The target is eukaryotic translation initiation factor 4E type 2.

Target sequence: MLYLKDAANKDGGKWIVRLKKGLASRCWEDLMLAILGEQFMVGEEICGAVVSIRFQEDIISVWNKTANDQNTTIRIRDTLKRVLNLPPNTIMEYKTHNNSLRDKSSFRNTDIFLH

Starting nanobody, numbered sequentially: QVQLQESGGGLVQAGGSLRLSCAASGRTDSILVAGWFRQAPGTEREFVAAISRSSGRTYYADSVKGRFTISIDKAKNTVYLQMNSLKPEDTAVYYCAAFAPEEGGGPYVYWGQGTQVTVSS

The predicted pose of the binder on its target:
């Protein structure tokens, strides 16, 4: 099952967790359990989650409201490793909403300024 | 969409036991996890317990560990909270919650209306 959620907070960002095939369904359920079970301890900072099923890997993303709050983003990362039982060498990357916009091609920048 | 209805609240003496029930209806096959929260007057709502529907994995608040047990009956689409060794500080309205994703959107939390638990000394 694939869920796409766009966290429309301009100051926010996301953790991207790259998963080997076969792990996405279990990790997604464990993520939902941890969110409901308030295991992240970051107040209301978590504002979205997305799972993507891809050909050679699957991706779980977790969005938060305040990308530049280092204590929050670090706590989210560490909690994800614990509650998803991720291997130590799992690839995780944080992307801010502003960095994603700056890193995109001129097409994305054009979309921002077409008004 | 999912509808949740709590029952089983009431007045109980300290040291006693009570079992809460949360009946789910609607698209219950979409429920991934369920849980219990509580709120006393003048306080913020607080997490109590959560359970995964498929795996049975659980989390508990530290204040209730060893005293409360969450469980699920898949056939009845019902989530239970067994509350033992009750204390006056357990007095609250208890809310059932379910985490269910929706097509094309992100995860949603559905809430019941709440059931009152009062623990007298």
């Amino acid at each position: 099952m694939l869920y796409l959620k766009d966290a429309a907070n301009k100051d926010g960002g996301k953790w991207i967790v790259r998963l080997k095939k076969g792990l996405a369904s279990r990790c997604w359920e464990d993520l939902m359990l941890a969110i409901l079970g308030e295991q992240f301890m970051v107040g209301e900072e978590i504002c979205g989650a997305v799972v993507s099923i891809r050909f050679q890997e699957d991706i779980i993303s977790v969005w938060n409201k305040t990308a530049n709050d280092q204590n929050t983003t670090i706590r989210i990362r560490d909690t994800l490793k614990r509650v998803l039982n991720l291997p130590p060498n799992t690839i995780m990357e944080y992307k801010t909403h502003n960095n994603s916009l700056r890193d995109k091609s001129s097409f994305r920048n054009t979309d921002i300024f077409l008004h | 969409q999912v509808q949740l209805q709590e029952s089983g609240g009431g007045l109980v003496q300290a040291g006693g036991s009570l079992r809460l029930s949360c009946a789910a209806s609607g698209r219950t096959d979409s429920i991934l996890v369920a849980g219990w929260f509580r709120q006393a007057p003048g306080t913020e709502r607080e997490f109590v317990a959560a359970i995964s529907r498929s795996s049975g994995r659980t989390y508990y608040a530290d204040s209730v560990k060893g005293r409360f047990t969450i469980s699920i009956d898949k056939a009845k689409n019902t989530v239970y909270l067994q509350m033992n060794s009750l204390k006056p500080e357990d007095t609250a309205v208890y809310y059932c919650a379910a985490f269910a994703p929706e097509e094309g959107g992100g995860p949603y939390v559905y809430w019941g209306q709440g059931t009152q638990v009062t623990v007298s000394s």

All structures and binding outcomes here are computed, not measured.

Q: The starting binder is our template. Its Gly35 (CDR1) grazes target Leu36, while in CDR2 Ser54 hydrogen-bonds to target Glu29 and Ser55 lies near it. Is predicted binding diminished by Gly35Leu, Ser54Asp and Ser55Thr?

A: Yes, greatly, and the template stays. The mutant has no reliable pose. Aspartate may repel Glu29 and leucine may crowd Leu36, but their effects cannot be separated.

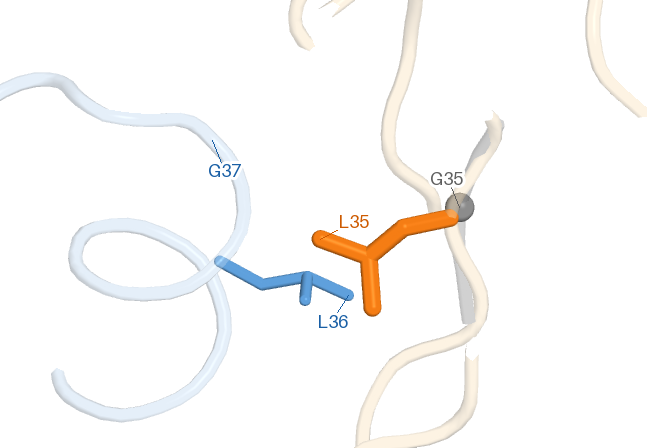
Gly35Leu overlaid on the template's pose near target Leu36 and Gly37, with the old residue gray, the new orange and the target blue. Only one of the repeated predictions is pictured each time, with dashes for its possible hydrogen bonds; the text counts only contacts that most of the models share.

Q: In CDR3, Ala97 brushes target Leu36 and Pro101 makes no lasting contact. Should Ala97Phe with Pro101Trp bind worse than the template?

A: Yes, it is predicted to bind far worse, and is dropped. No convincing complex emerges. The large rings may not fit, or the loop may need proline's stiffness.

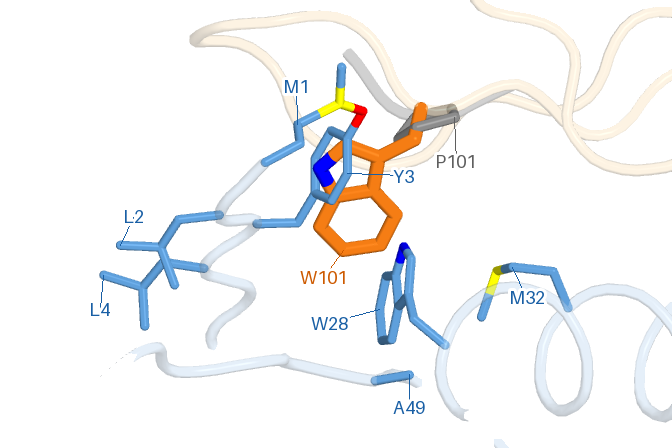
Pro101Trp overlaid on the template's pose, with target residues including Tyr3, Trp28 and Met32.

Q: Leu32 (CDR1) skims target Trp28, Glu29 and Met32; Tyr59 (CDR2) rests on target Leu33, Ala34 and Gln39. Do Leu32Ile and Tyr59Gln improve predicted binding?

A: No, it declines, so neither is kept. Ile32 packs against Glu29, but Gln59 holds only Leu33 and Gln39. Binder Arg57 also loses its contact with Leu33 and its hydrogen bond to target Val83's backbone. The tyrosine ring may help support that arginine.

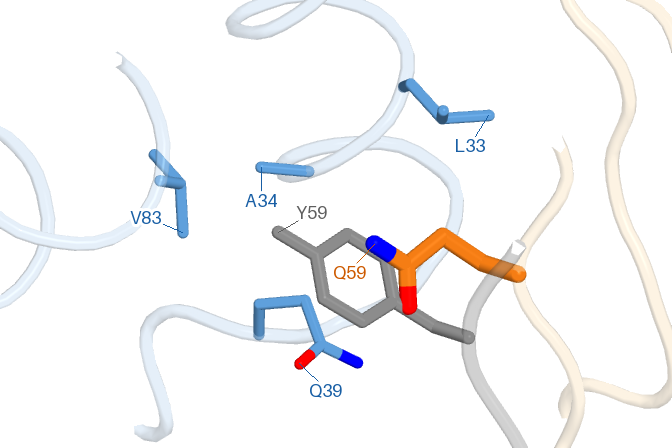
Tyr59Gln with target Leu33, Ala34, Gln39 and Val83.

Q: In CDR2, Ala50 lightly touches target Leu33, Leu36 and Gly37, and Ile51 grazes Leu33. Glu102 (CDR3) has no regular partner. With Ala50Lys, Ile51Met and Glu102Ala, would we expect a poorer binder?

A: Yes, a much poorer one, which is set aside. Its position on the target is uncertain. One plausible cause is that lysine pushes a long, charged chain into a tight, nonpolar spot.

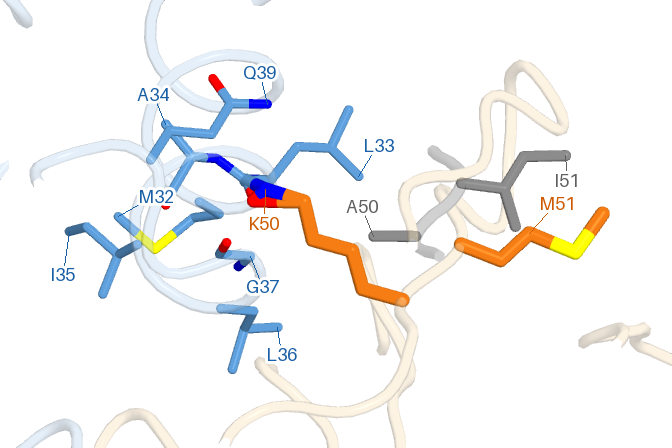
Ala50Lys and Ile51Met with target residues including Leu33, Leu36 and Gly37.

Q: Leu32 sits loosely by target Trp28, Glu29 and Met32, and CDR2's Arg53 and Ser55 just reach Glu29. Which way does predicted affinity move with Leu32Arg, Arg53Ile and Ser55Arg?

A: Sharply downward, leaving the template in place. No dependable pose is found. Adding positive charge near a glutamate sounds attractive, but the new arginines may be too long for this site.

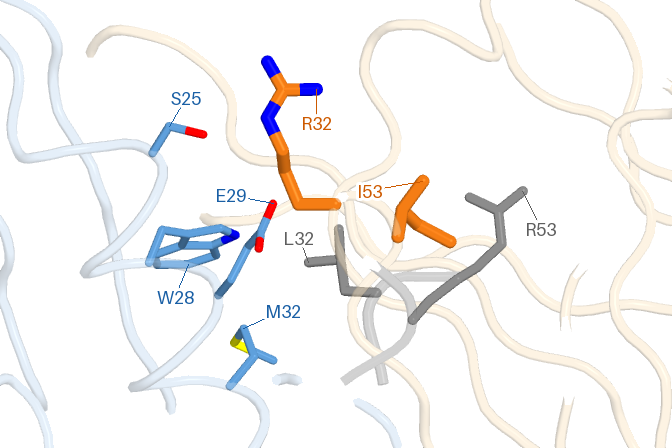
Leu32Arg and Arg53Ile with target Ser25, Trp28, Glu29 and Met32.

Q: Tyr59 covers target Leu33, Ala34 and Gln39, and Phe99 (CDR3) leans on target Met32. Is modelled binding diminished by Tyr59Trp and Phe99Pro?

A: Yes, severely, and both are discarded. The binder shifts: Trp59 meets Leu33 and Gln39 but misses Ala34, while Pro99 touches Met32 and target Leu36. The wider ring or proline's constrained backbone could be disturbing the fit.

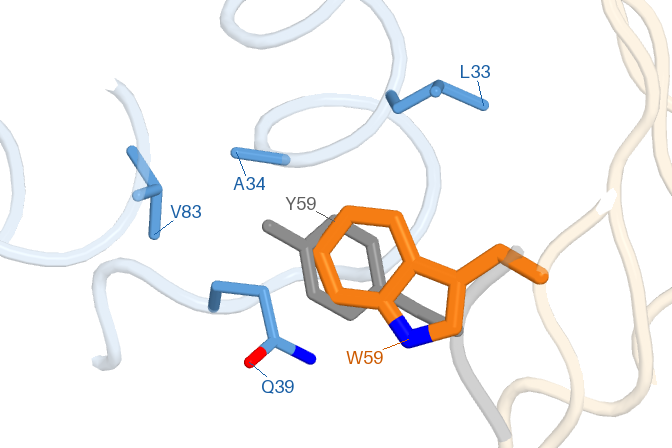
Tyr59Trp with target Leu33, Ala34, Gln39 and Val83.

Q: Arg57 (CDR2) forms a salt bridge with target Asp30, lies against target Leu33 and hydrogen-bonds to target Val83's backbone. Leu32 makes only glancing contacts, and Gly106 (CDR3) no steady ones. Should a mutant with Leu32Asp, Arg57Ser and Gly106Met bind worse?

A: Yes, far worse by prediction, so the template stands. The mutant cannot be placed with confidence. Serine lacks arginine's reach and charge, and Asp32 would put one acid beside another, target Glu29.

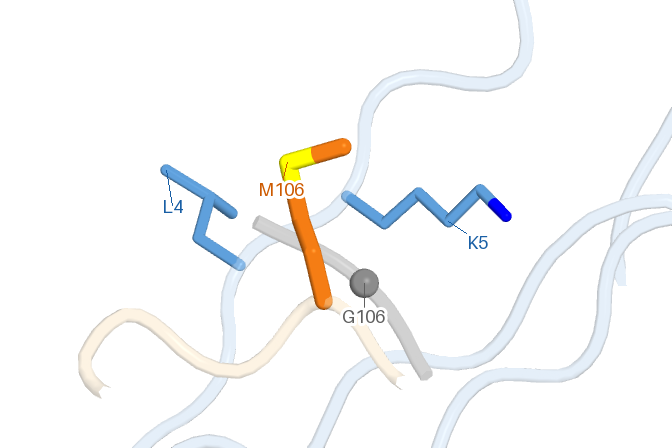
Gly106Met overlaid on the template's pose near target Leu4 and Lys5.

Q: Val33 (CDR1) nestles against target Met32, Leu33 and Leu36, and Ser54 bonds to target Glu29. Does computed binding improve with Val33Thr and Ser54Phe?

A: No, it falls steeply, and we keep neither. No trustworthy pose results. Both changes appear to mismatch their surroundings: threonine brings a hydroxyl into a greasy patch, while phenylalanine removes one that serves a carboxylate.

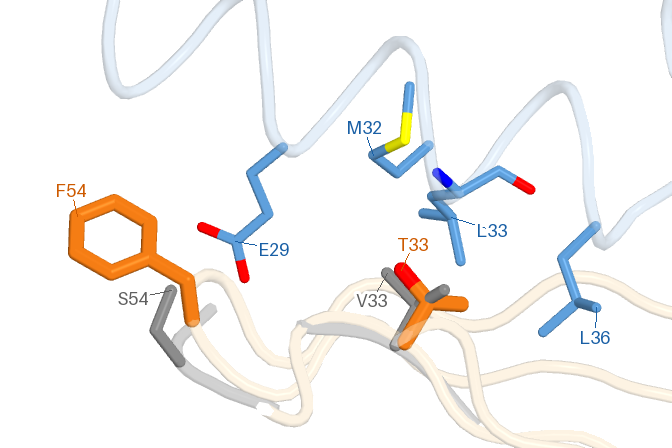
Val33Thr and Ser54Phe overlaid on the template's pose, with target Glu29, Met32, Leu33 and Leu36.

Q: Suppose Ser54Lys and Tyr59Lys replace the hydroxyl bonded to target Glu29 and the ring on target Leu33, Ala34 and Gln39. Is a poorer binder predicted?

A: Yes, far poorer, and it is not carried forward. The pose slides, and Lys54 finds no stable partner. Lys59 touches Leu33 and forms a salt bridge with target Asp30, while framework Arg45 forms one with target Glu38. However, binder Val33 leaves target Leu36, and framework Phe47 leaves target Gly37 and Glu38. The new charge pairs apparently cannot repay what is lost.

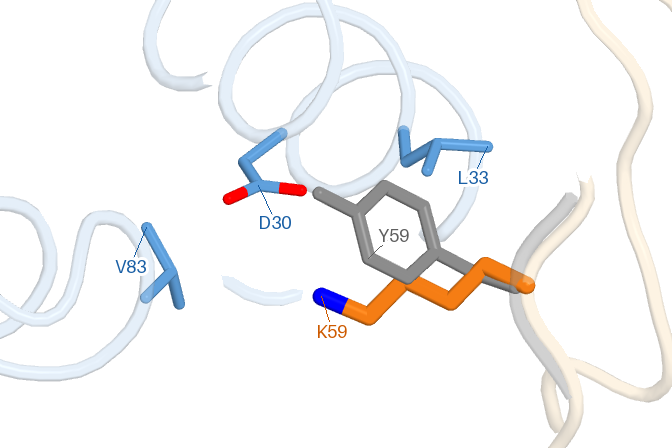
Tyr59Lys near target Asp30, Leu33 and Val83, with the old binder overlaid on the new pose.

Q: Arg57 engages target Asp30, Leu33 and Val83, and Tyr59 contacts target Leu33, Ala34 and Gln39. Where does predicted affinity go with Arg57Lys and Tyr59Phe?

A: Downward, so the template is unchanged. Phe59 retains all of tyrosine's packing partners, but Lys57 keeps only Leu33. The missing salt bridge and backbone bond are the likelier cause, since arginine's broad guanidinium can serve two partners more readily than lysine's amine.

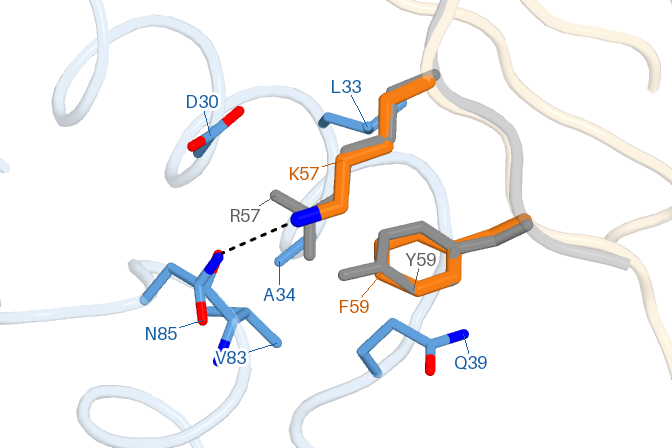
Arg57Lys and Tyr59Phe with target residues including Asp30, Leu33, Gln39 and Val83.

Q: Val33 packs against target Met32, Leu33 and Leu36, and Ala50 just meets target Leu33, Leu36 and Gly37. Is predicted binding diminished by Val33Trp and Ala50Ile?

A: Yes, heavily, and the pair is rejected. No reliable complex forms in the model. Both side chains are hydrophobic, but their bulk probably keeps the binder from settling against the target helix.

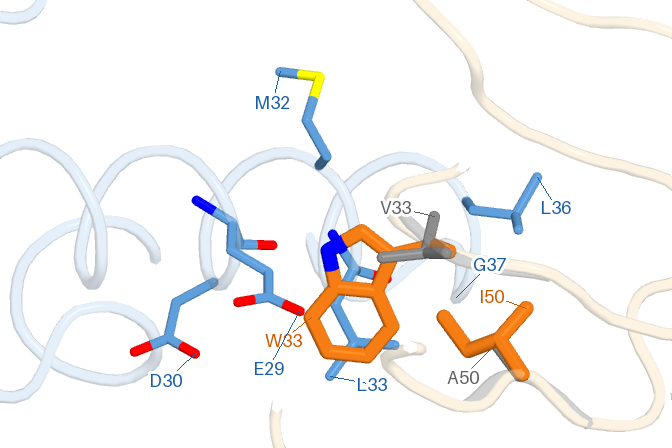
Val33Trp and Ala50Ile overlaid on the template's pose, with target residues including Met32, Leu33 and Leu36.

Q: Binder Ala34 (CDR1) and Ala50 both brush target Leu36, and Gly105 (CDR3) brushes target Tyr3. Should Ala34Leu, Ala50Leu and Gly105Leu together bind worse than the template?

A: Yes, the prediction is much worse, and none is retained. The pose is uncertain. Lysine, isoleucine and leucine at position 50 have each accompanied a large loss, suggesting little spare room, although none was tested alone.

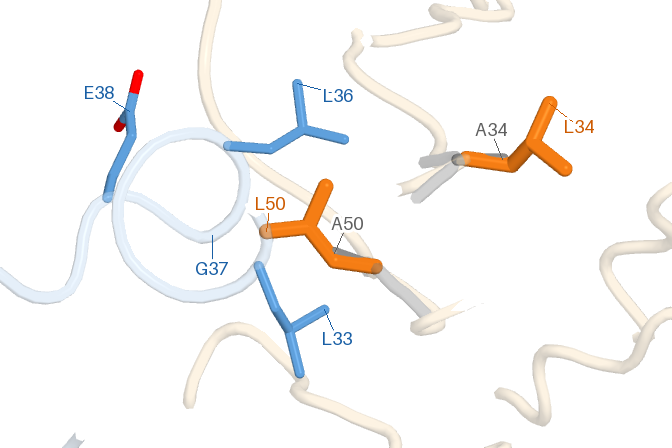
Ala34Leu and Ala50Leu overlaid on the template's pose, with target Leu33, Leu36, Gly37 and Glu38.

Q: Leu32 only skims target Trp28, Glu29 and Met32. In CDR3, Gly106 has no consistent contact and Val109 grazes target Leu36. Do Leu32Tyr, Gly106Ala and Val109Arg improve predicted binding?

A: Yes, it improves, and this mutant becomes the template. Tyr32 packs on Trp28 and Met32, Arg109 lies against Leu36, and Ala106 lightly touches target Phe113. Binder Ala50 now packs against Leu36, and binder Pro107 against Trp28. Tyrosine's flat ring and arginine's long stem plausibly cover more nonpolar surface, though no single change can be credited.

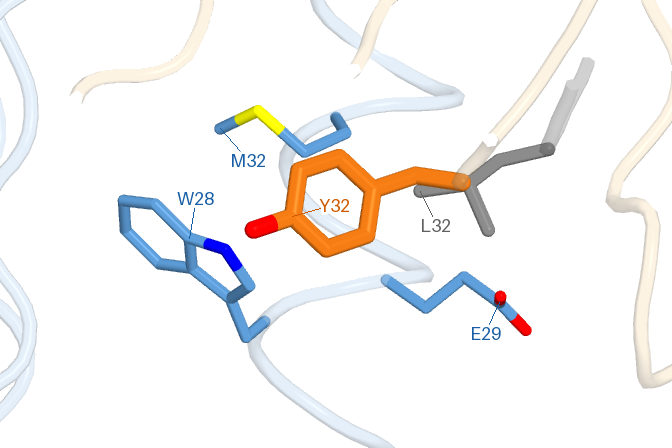
Leu32Tyr with target Trp28, Glu29 and Met32.

Q: Tyr32 now rests on target Trp28 and Met32, Ser54 bonds to target Glu29, and Arg57 holds target Asp30, Leu33 and Val83. Would Tyr32Ser, Ser54Thr and Arg57Tyr be expected to make a poorer binder?

A: Yes, a far poorer one, so all three are dropped. No credible pose remains. Losing both the ring at 32 and the charge at 57 probably weakens separate anchors at once.

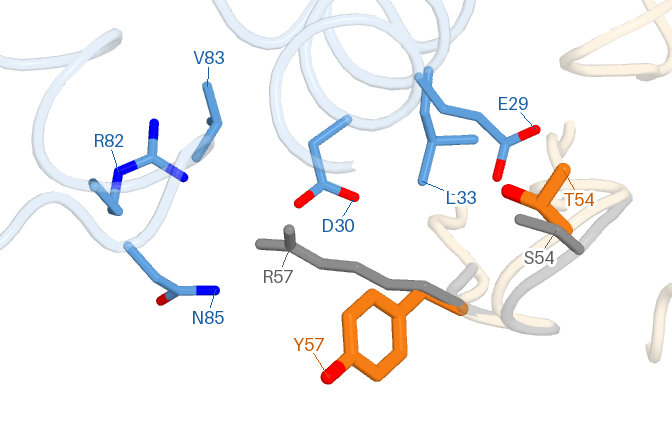
Ser54Thr and Arg57Tyr overlaid on the template's pose, with target residues including Glu29, Asp30 and Val83.

Q: Ser54 hydrogen-bonds to target Glu29, while Tyr108 (CDR3) has no steady contact. Which direction does modelled affinity take with Ser54Asn and Tyr108Thr?

A: Steeply down, and the template is kept. The binder adopts a different pose, with Asn54 bonding to target Glu38 and Thr108 still unengaged. Serine's short reach may suit Glu29 best, or Tyr108 may support its loop from within.

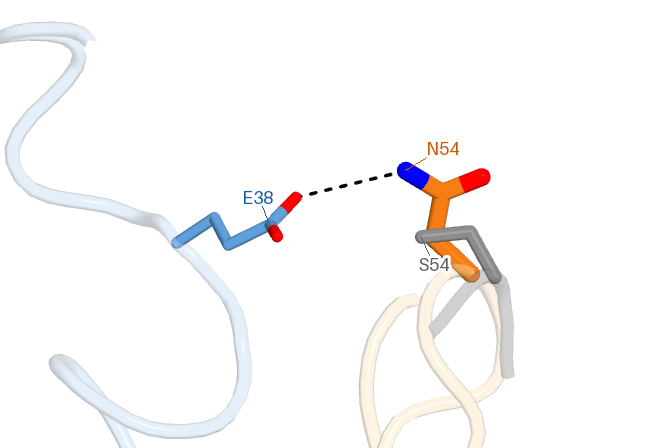
Ser54Asn near target Glu38, with the old binder overlaid on the new pose.

Q: Ser52 (CDR2) hydrogen-bonds to target Glu29, Arg57 engages target Asp30, Leu33 and Val83, and Tyr108 has no lasting partner. Is predicted binding diminished by Ser52Thr, Arg57Lys and Tyr108Phe?

A: Yes, markedly, and none is adopted. Thr52 presses on Glu29 and Leu33 without the hydrogen bond, Lys57 keeps Asp30 and Leu33 but loses Val83, and Phe108 stays unengaged. Binder Ser55 gains a bond to Glu29 and framework Phe37 reaches target Glu38, while Tyr59 leaves target Ala34. Crowding at 52 and the lost Val83 bond may contribute, but these modest differences do not fully explain so large a drop.

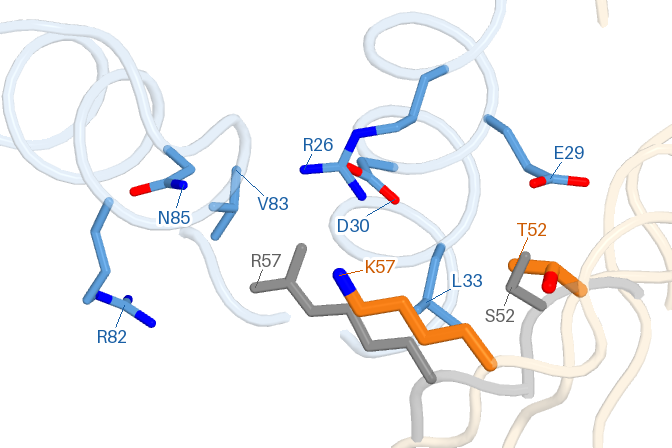
Ser52Thr and Arg57Lys with target residues including Glu29, Asp30, Leu33 and Val83.

Q: Ser52 bonds to target Glu29, and in this template Phe99 contacts target Met32, Ile35 and Leu36. Should Ser52Gly with Phe99Ile bind worse?

A: No, it is predicted to bind better, and becomes the template. Gly52 only brushes Glu29 and target Leu33, but binder Ser55 now bonds to Glu29 through both side chain and backbone. Ile99 keeps Met32 and Leu36, while Tyr59 loses target Ala34. Glycine may let CDR2 wrap more closely around the glutamate, though isoleucine's fit could matter too.

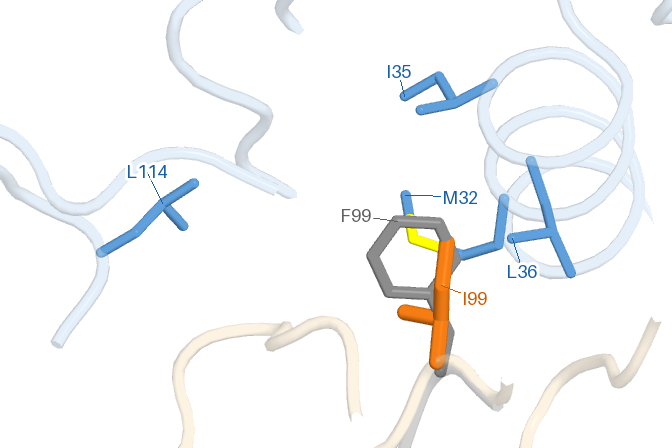
Phe99Ile with target Met32, Ile35, Leu36 and Leu114.

This last template is the best design overall, combining Leu32Tyr, Ser52Gly, Phe99Ile, Gly106Ala and Val109Arg. It is predicted to bind far better than the starting nanobody, with a confidently modelled interface.

Final sequence: QVQLQESGGGLVQAGGSLRLSCAASGRTDSIYVAGWFRQAPGTEREFVAAIGRSSGRTYYADSVKGRFTISIDKAKNTVYLQMNSLKPEDTAVYYCAAIAPEEGGAPYRYWGQGTQVTVSS

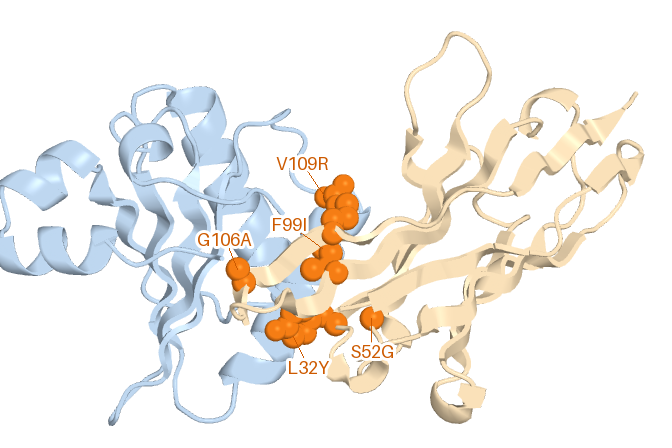
The final complex, with the target pale blue, the binder pale orange and side chains that differ from the start as orange spheres.

The predictions favor a close nonpolar fit over the target's helical Trp28, Met32, Leu33 and Leu36. Binder Tyr32 and Pro107 cover Trp28 and Met32, while moderately sized Val33 and Ile99 span Met32 and Leu36. Framework Phe37 and Phe47, small Ala50 and Arg109 also gather on Leu36, and the Tyr59 ring lies over Leu33 and target Gln39. At the edge, binder Glu102 and Ala106 meet target His115 and Leu114.

For the target's acidic residues, the predictions favor precisely placed donors: serines at 54 and 55 for Glu29, with glycine nearby at 52, and arginine at 57 to reach both Asp30 and the Val83 backbone. They disfavor added bulk at binder positions 33 and 50, polarity at 33, acids near Glu29, and replacing Ser54, Arg57 or Tyr59, even with similar residues. Because every mutant combines changes, these preferences remain inferences.